Interviewer: The target is a bacterial DUF1844 domain-containing protein: MEKHTTEPLDYPQVNFTNFVISLSTSALFQFGDFPEYEGGKAEKNLPAAKQTIDILDMLNEKTKGNLDQNEASLIQGVLYELKMRYVKEKV

The starting design is a 73-residue minibinder: NEALMREIKSVLPFEAYELLRSSLQKIADEIRRLGPGALSDEQIARKIAFAIRRAIRFYEHAVRFFERILARQ

Where do they meet?

Designer: Two binder helices cover a hydrophobic target surface that includes Ile21, Leu28, Phe29, Phe34 and Leu74. Nearby are the target's polar Asn18, Ser22 and Thr25, and its acidic Asp33, Glu36, Glu38 and Glu81. All structures and effects on binding here come from computation, not measurement.

Interviewer: What happens with R57N and F65D together?

Designer: Binder Arg57 only grazes target Asp33, Phe34 and Pro35, while Phe65 rests against target Leu28, Glu81 and Leu82. The predicted loss is large, and the binder cannot be placed reliably. Putting a carboxylate between leucines and beside a glutamate is probably costly, though Asn57 may contribute.

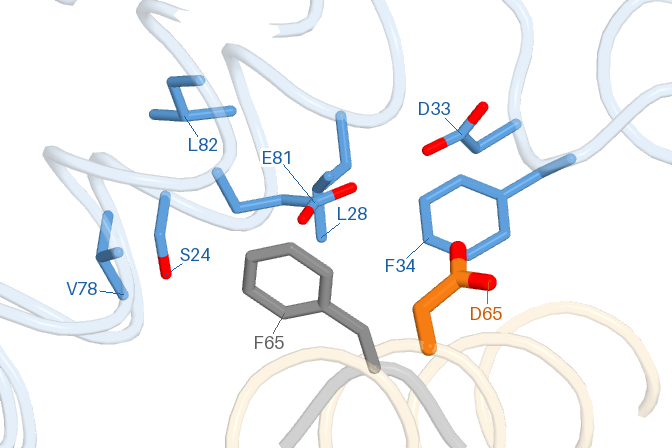
F65D, with the old side chain gray, the new one orange, and target residues including Leu28, Glu81 and Leu82 blue. Only one of the repeated predictions is pictured each time, with dashes for its possible hydrogen bonds; the text follows the consensus of the predictions, so the two can differ.

Interviewer: What about V11Y?

Designer: Binder Val11, in the first helix, touches target Pro12, Asn18 and Ile21. This design ranks better and becomes the current lead. Tyrosine keeps those partners, and binder Glu15 gains a hydrogen bond to target Thr25. The ring probably covers this patch more fully.

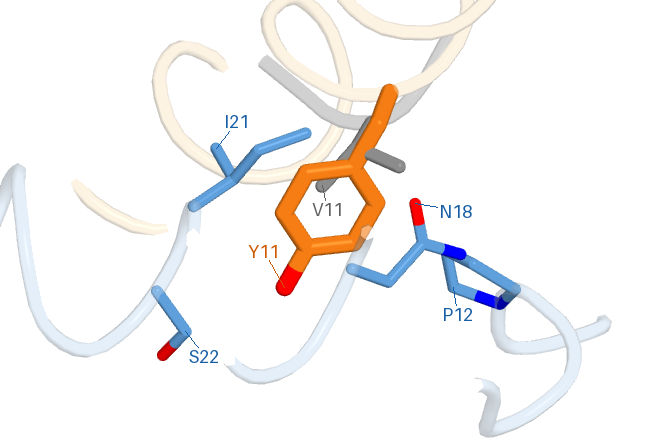
V11Y with target Pro12, Asn18, Ile21 and Ser22.

Interviewer: And Y11T at the same position?

Designer: It replaces the ring lying against target Pro12, Asn18 and Ile21, and the predicted effect is negative. Threonine hydrogen-bonds to Asn18 and still meets Ile21, but loses Pro12. A new polar bond apparently cannot make up for less coverage.

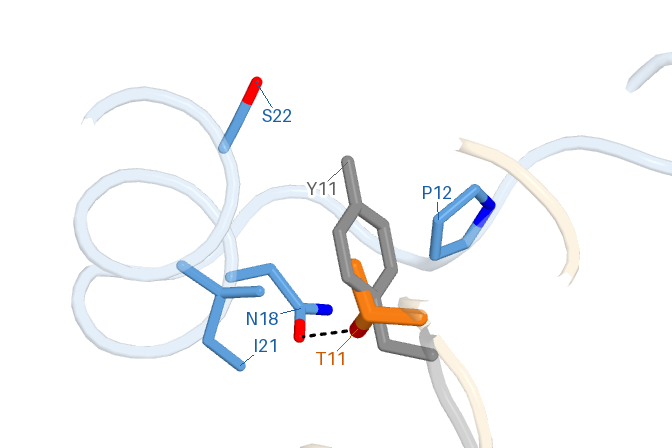
Y11T beside target Pro12, Asn18, Ile21 and Ser22.

Interviewer: How does F14V fare?

Designer: Binder Phe14 contacts Tyr11 and Pro12 in a target loop. The design ranks about the same, so the lead stays. Valine retains only Pro12, while the binder's own Tyr11 gains a hydrogen bond to target Ser22. This ring seems dispensable.

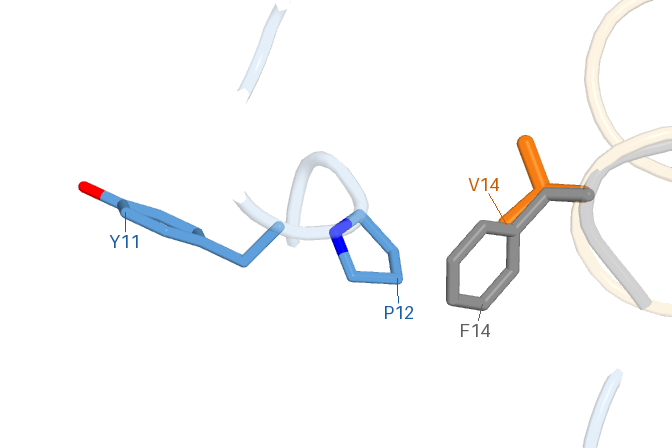
F14V with the target's Tyr11 and Pro12.

Interviewer: R32E reverses a charge. What follows?

Designer: Binder Arg32 has no lasting contact with the target. The predicted effect is neutral, and the substitution is not kept. Glutamate finds no partner either, so the position is probably too remote for its charge to matter.

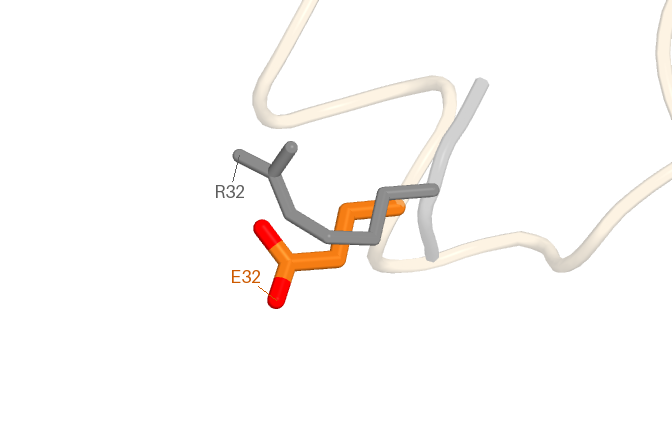
R32E, with no target residue near enough to draw.

Interviewer: What do L4A and E15D do as a pair?

Designer: Binder Leu4 touches target Asn70, and Glu15 hydrogen-bonds to target Ser22 and Thr25. The result is a large predicted loss. Alanine loses the contact, aspartate only skims Ile21, Ser22 and Thr25, and binder Glu7 leaves target Thr17. Shortening both side chains may loosen the first helix, but their shares cannot be separated.

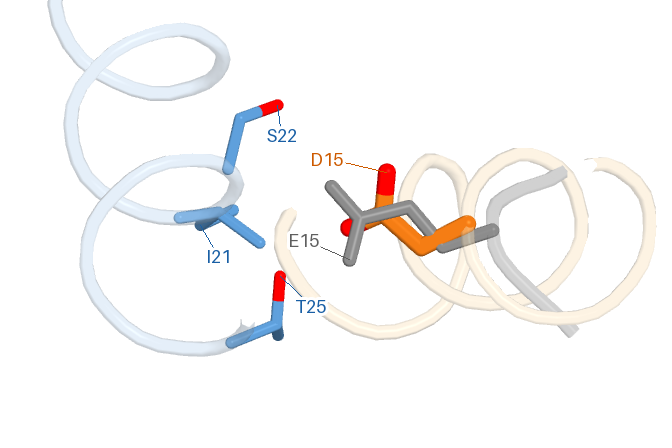
E15D near target Ile21, Ser22 and Thr25.

Interviewer: And L19I with F50H?

Designer: Binder Leu19 meets target Phe29, and Phe50 lies along target Glu36, Tyr37 and Glu38. The pair ranks worse. Both new residues keep those partners, and histidine adds hydrogen bonds to the backbone of Pro35 and Glu36, while binder His61 loses its bond to target Asp33. A more polar ring or a differently branched side chain may fit less well, but the contacts leave the cause open.

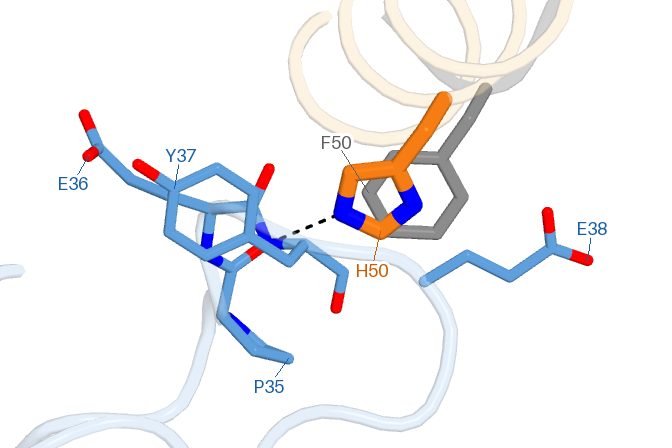
F50H alongside target Pro35, Glu36, Tyr37 and Glu38.

Interviewer: What does Y11N do?

Designer: The lead's tyrosine spans target Pro12, Asn18 and Ile21, and exchanging it brings a predicted loss. Asparagine keeps Pro12 and Ile21 but misses Asn18. Hydrogen bonds from binder Glu15 to Ser22 and His61 to Asp33 also disappear. Like threonine, asparagine is probably too small and polar here.

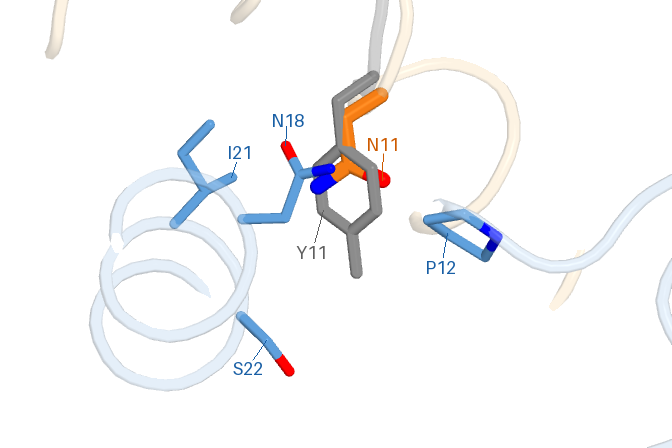
Y11N among target Pro12, Asn18, Ile21 and Ser22.

Interviewer: How about E7S?

Designer: Binder Glu7 leans on target Thr17. There is essentially no predicted change, and the lead keeps glutamate. Serine hardly reaches Thr17, which suggests that this contact contributes little.

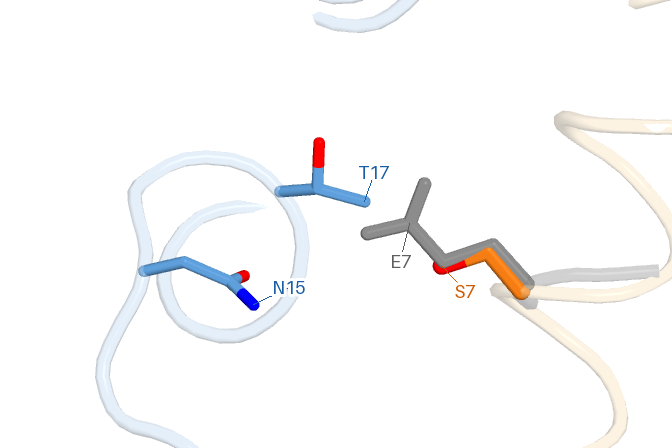
E7S near target Asn15 and Thr17.

Interviewer: What comes of H61K and A62S in the second helix?

Designer: Binder His61 hydrogen-bonds to target Asp33 and touches Phe34, while Ala62 just brushes Thr25. Together they give a predicted gain, and both enter the current lead. Lysine forms a salt bridge with Asp33 and stays against Phe34, and serine lightly touches Thr25 and Leu28. A positive charge on a long hydrocarbon stem plausibly suits an acid beside an aromatic ring, though neither substitution is isolated.

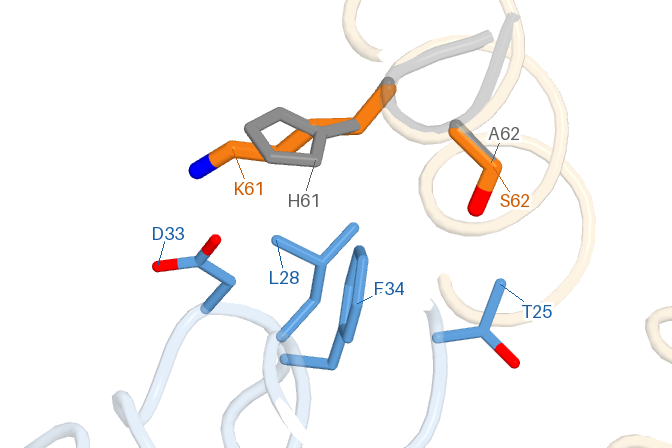
H61K and A62S with target Thr25, Leu28, Asp33 and Phe34.

Interviewer: What about E7Q?

Designer: It removes the charge from the binder glutamate next to target Thr17. The ranking holds about level, so it is not adopted. Glutamine keeps Thr17 and adds a hydrogen bond to target Asn15, which may do little more than replace a bond to water.

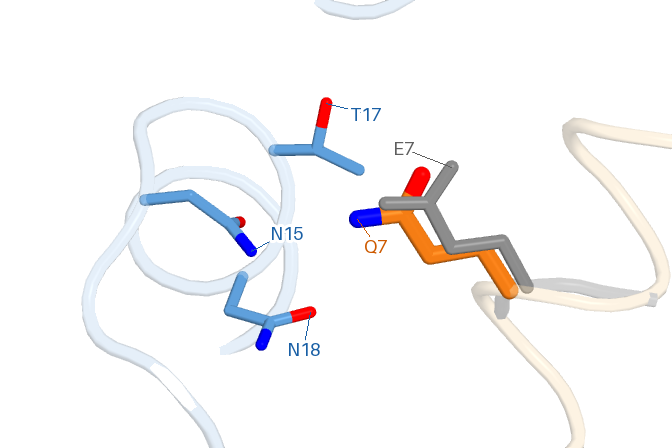
E7Q with target Asn15, Thr17 and Asn18.

Interviewer: And E15Y?

Designer: Binder Glu15 bonds to the hydroxyls of target Ser22 and Thr25. With tyrosine, the design ranks worse. The ring contacts Ile21 and Ser22 and hydrogen-bonds to Asn18, but both original bonds are gone. A rigid, bulky side chain seems poorly placed to serve those hydroxyls.

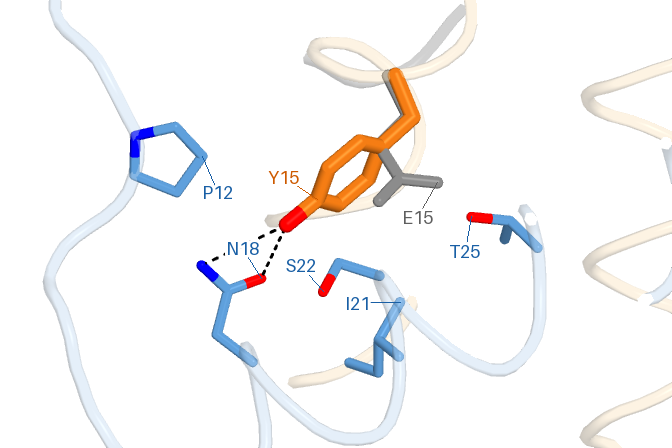
E15Y amid target Pro12, Asn18, Ile21, Ser22 and Thr25.

Interviewer: What if E7Q is combined with E15Q?

Designer: The binder's Glu7 touches target Thr17, and its Glu15 bonds to Ser22 and Thr25. The predicted effect is neutral, leaving the lead unchanged. Gln7 again bonds to target Asn15, Gln15 keeps the Thr25 bond, and binder Tyr11 takes over the bond to Ser22. Since E7Q alone is neutral too, position 15 appears to need the reach to bond with Thr25 more than it needs a charge.

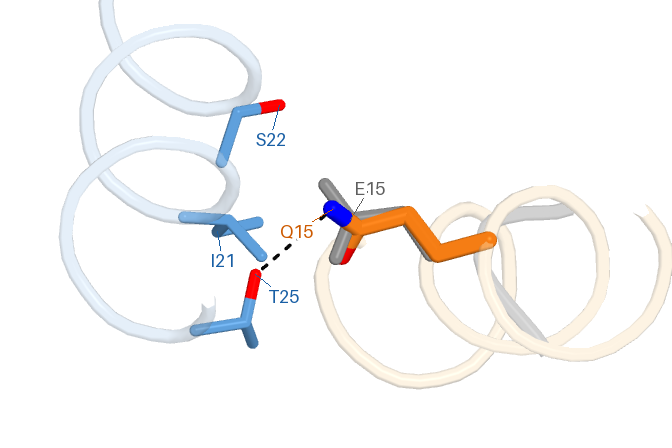
E15Q beside target Ile21, Ser22 and Thr25.

Interviewer: How does P13E turn out?

Designer: Binder Pro13 sits within the first helix and makes no persistent target contact. The predicted effect is positive, and this becomes the current lead. Glutamate has no target partner either, but binder Tyr11 now reaches Ser22, and Glu15 leaves Ser22 to settle against Thr25. Proline cannot donate a backbone hydrogen bond, so replacing it may let the helix seat its neighbors better.

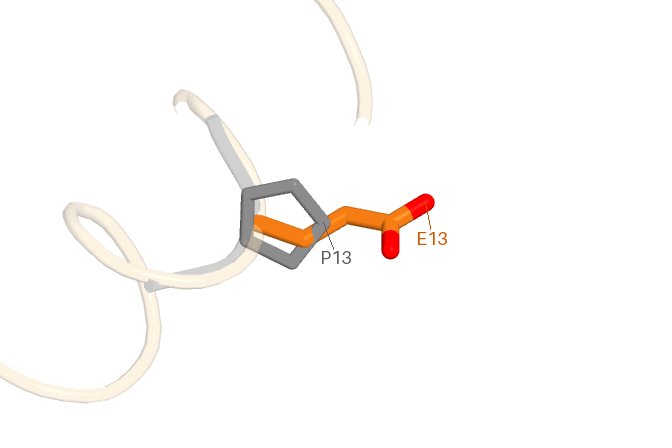
P13E, with no target residue close enough to show.

Interviewer: What about Y11F with F65M?

Designer: Binder Tyr11 now covers target Pro12, Asn18, Ile21 and Ser22, and Phe65 meets Leu28, Glu81 and Leu82. The design ranks about even with the lead, and neither substitution is kept. Phe11 retains all four partners, while Met65 keeps Leu28 and Glu81 but loses Leu82. Unless the effects cancel, the ring matters more than the hydroxyl at 11, and a flexible hydrophobic residue suffices at 65.

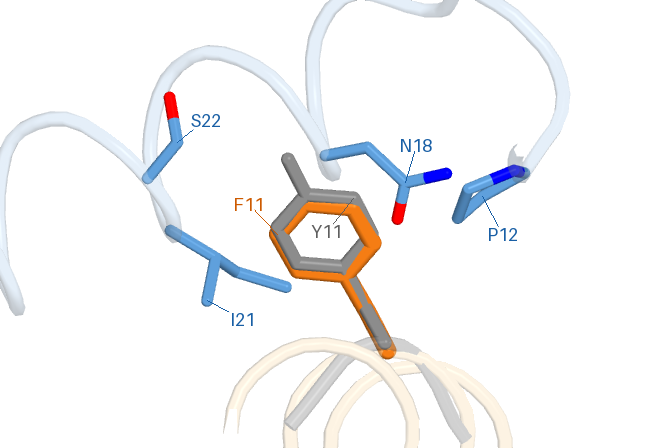
Y11F against target Pro12, Asn18, Ile21 and Ser22.

Interviewer: And R57M?

Designer: Binder Arg57 has only glancing contact with target Asp33, Phe34 and Pro35. No clear predicted gain or loss follows, so arginine stays. Methionine settles against Phe34. The charge seems unnecessary, which fits Asp65 being the likelier source of the earlier large loss, without proving it.

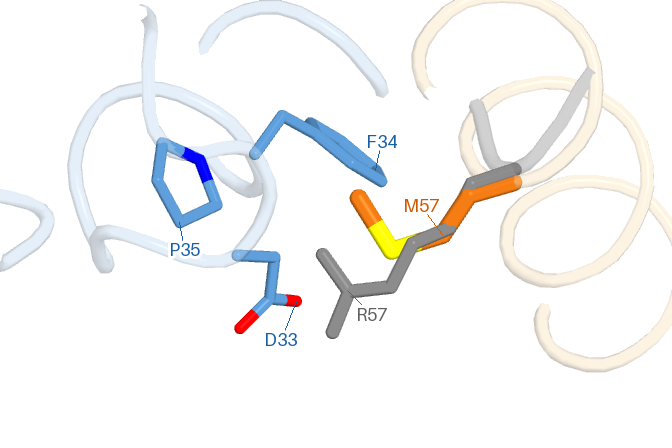
R57M near target Asp33, Phe34 and Pro35.

Interviewer: What happens with R72Q?

Designer: Binder Arg72 forms a salt bridge with target Glu81, lies against Tyr80 and hydrogen-bonds to the backbone of Gly77. The ranking scarcely moves, and the lead stands. Glutamine makes only a hydrogen bond to Glu81. That may be enough because binder Arg68 also pairs with this glutamate.

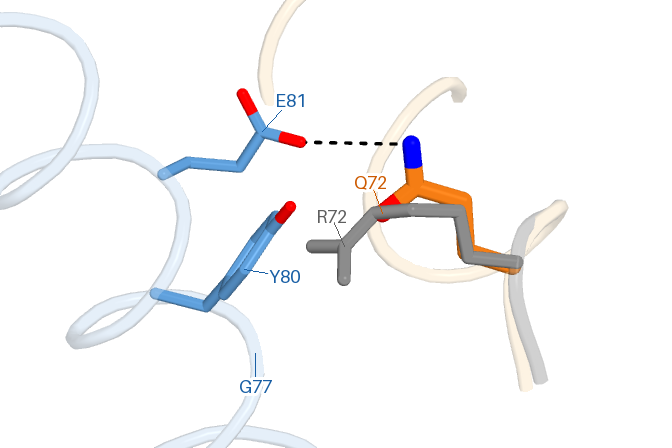
R72Q with target Gly77, Tyr80 and Glu81.

Interviewer: And Y11V together with R68P?

Designer: Binder Tyr11 contacts target Pro12, Asn18, Ile21 and Ser22, and Arg68 makes its salt bridge to Glu81. This design ranks worse. Valine loses Ser22, and proline holds no target partner. Binder Leu12 also loses Ile21, and Arg72 loses Tyr80. Both substitutions may hurt, since valine already ranks below tyrosine and proline tends to disrupt a helix.

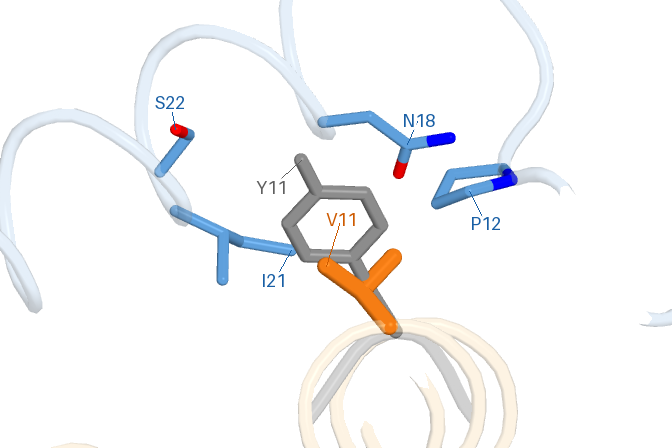
Y11V with target Pro12, Asn18, Ile21 and Ser22.

Interviewer: Which design is best overall?

Designer: The one carrying V11Y, P13E, H61K and A62S. It ranks far better than the start, and its interface is predicted with confidence. Its sequence is: NEALMREIKSYLEFEAYELLRSSLQKIADEIRRLGPGALSDEQIARKIAFAIRRAIRFYEKSVRFFERILARQ

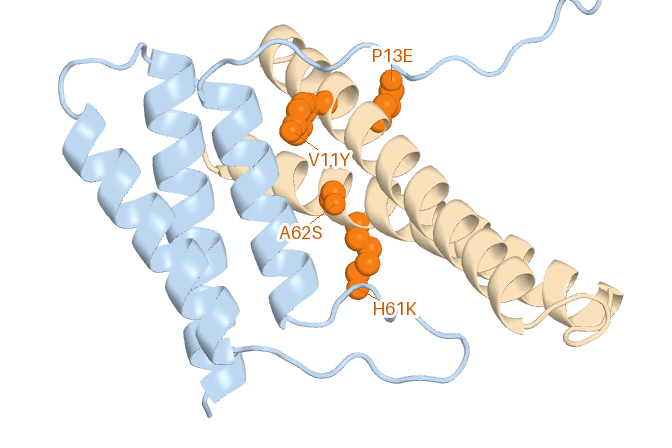
The final complex, with the target pale blue, the binder pale orange and the side chains that differ from the start as orange spheres.

Interviewer: What does this target want from a binder?

Designer: On the binder's first helix, the predictions favor an aromatic ring at 11, over target Pro12, Asn18, Ile21 and Ser22. They favor glutamate or glutamine at 15 to reach Thr25, and glutamate over proline at 13.

On the second helix, they favor a large hydrophobic residue at 65, beside target Leu28, and Lys61 together with Ser62. In the final model, Lys61 keeps its Phe34 contact but not its Asp33 salt bridge. Binder Phe58, Phe66 and Ile69 supply further hydrophobic contact, and Lys26, Arg46 and Arg53 pair with target Glu36 or Glu38, though none of these is varied. Binder positions 7, 14, 32, 57 and 72 tolerate the substitutions tried.

The predictions disfavor small polar residues at 11 and tyrosine at 15. With less certainty, because the evidence comes from paired substitutions, they argue against aspartate at 65, proline at 68, shortening 4 and 15 together, and combining Ile19 with His50. An extra hydrogen bond alone does not reliably bring a predicted gain.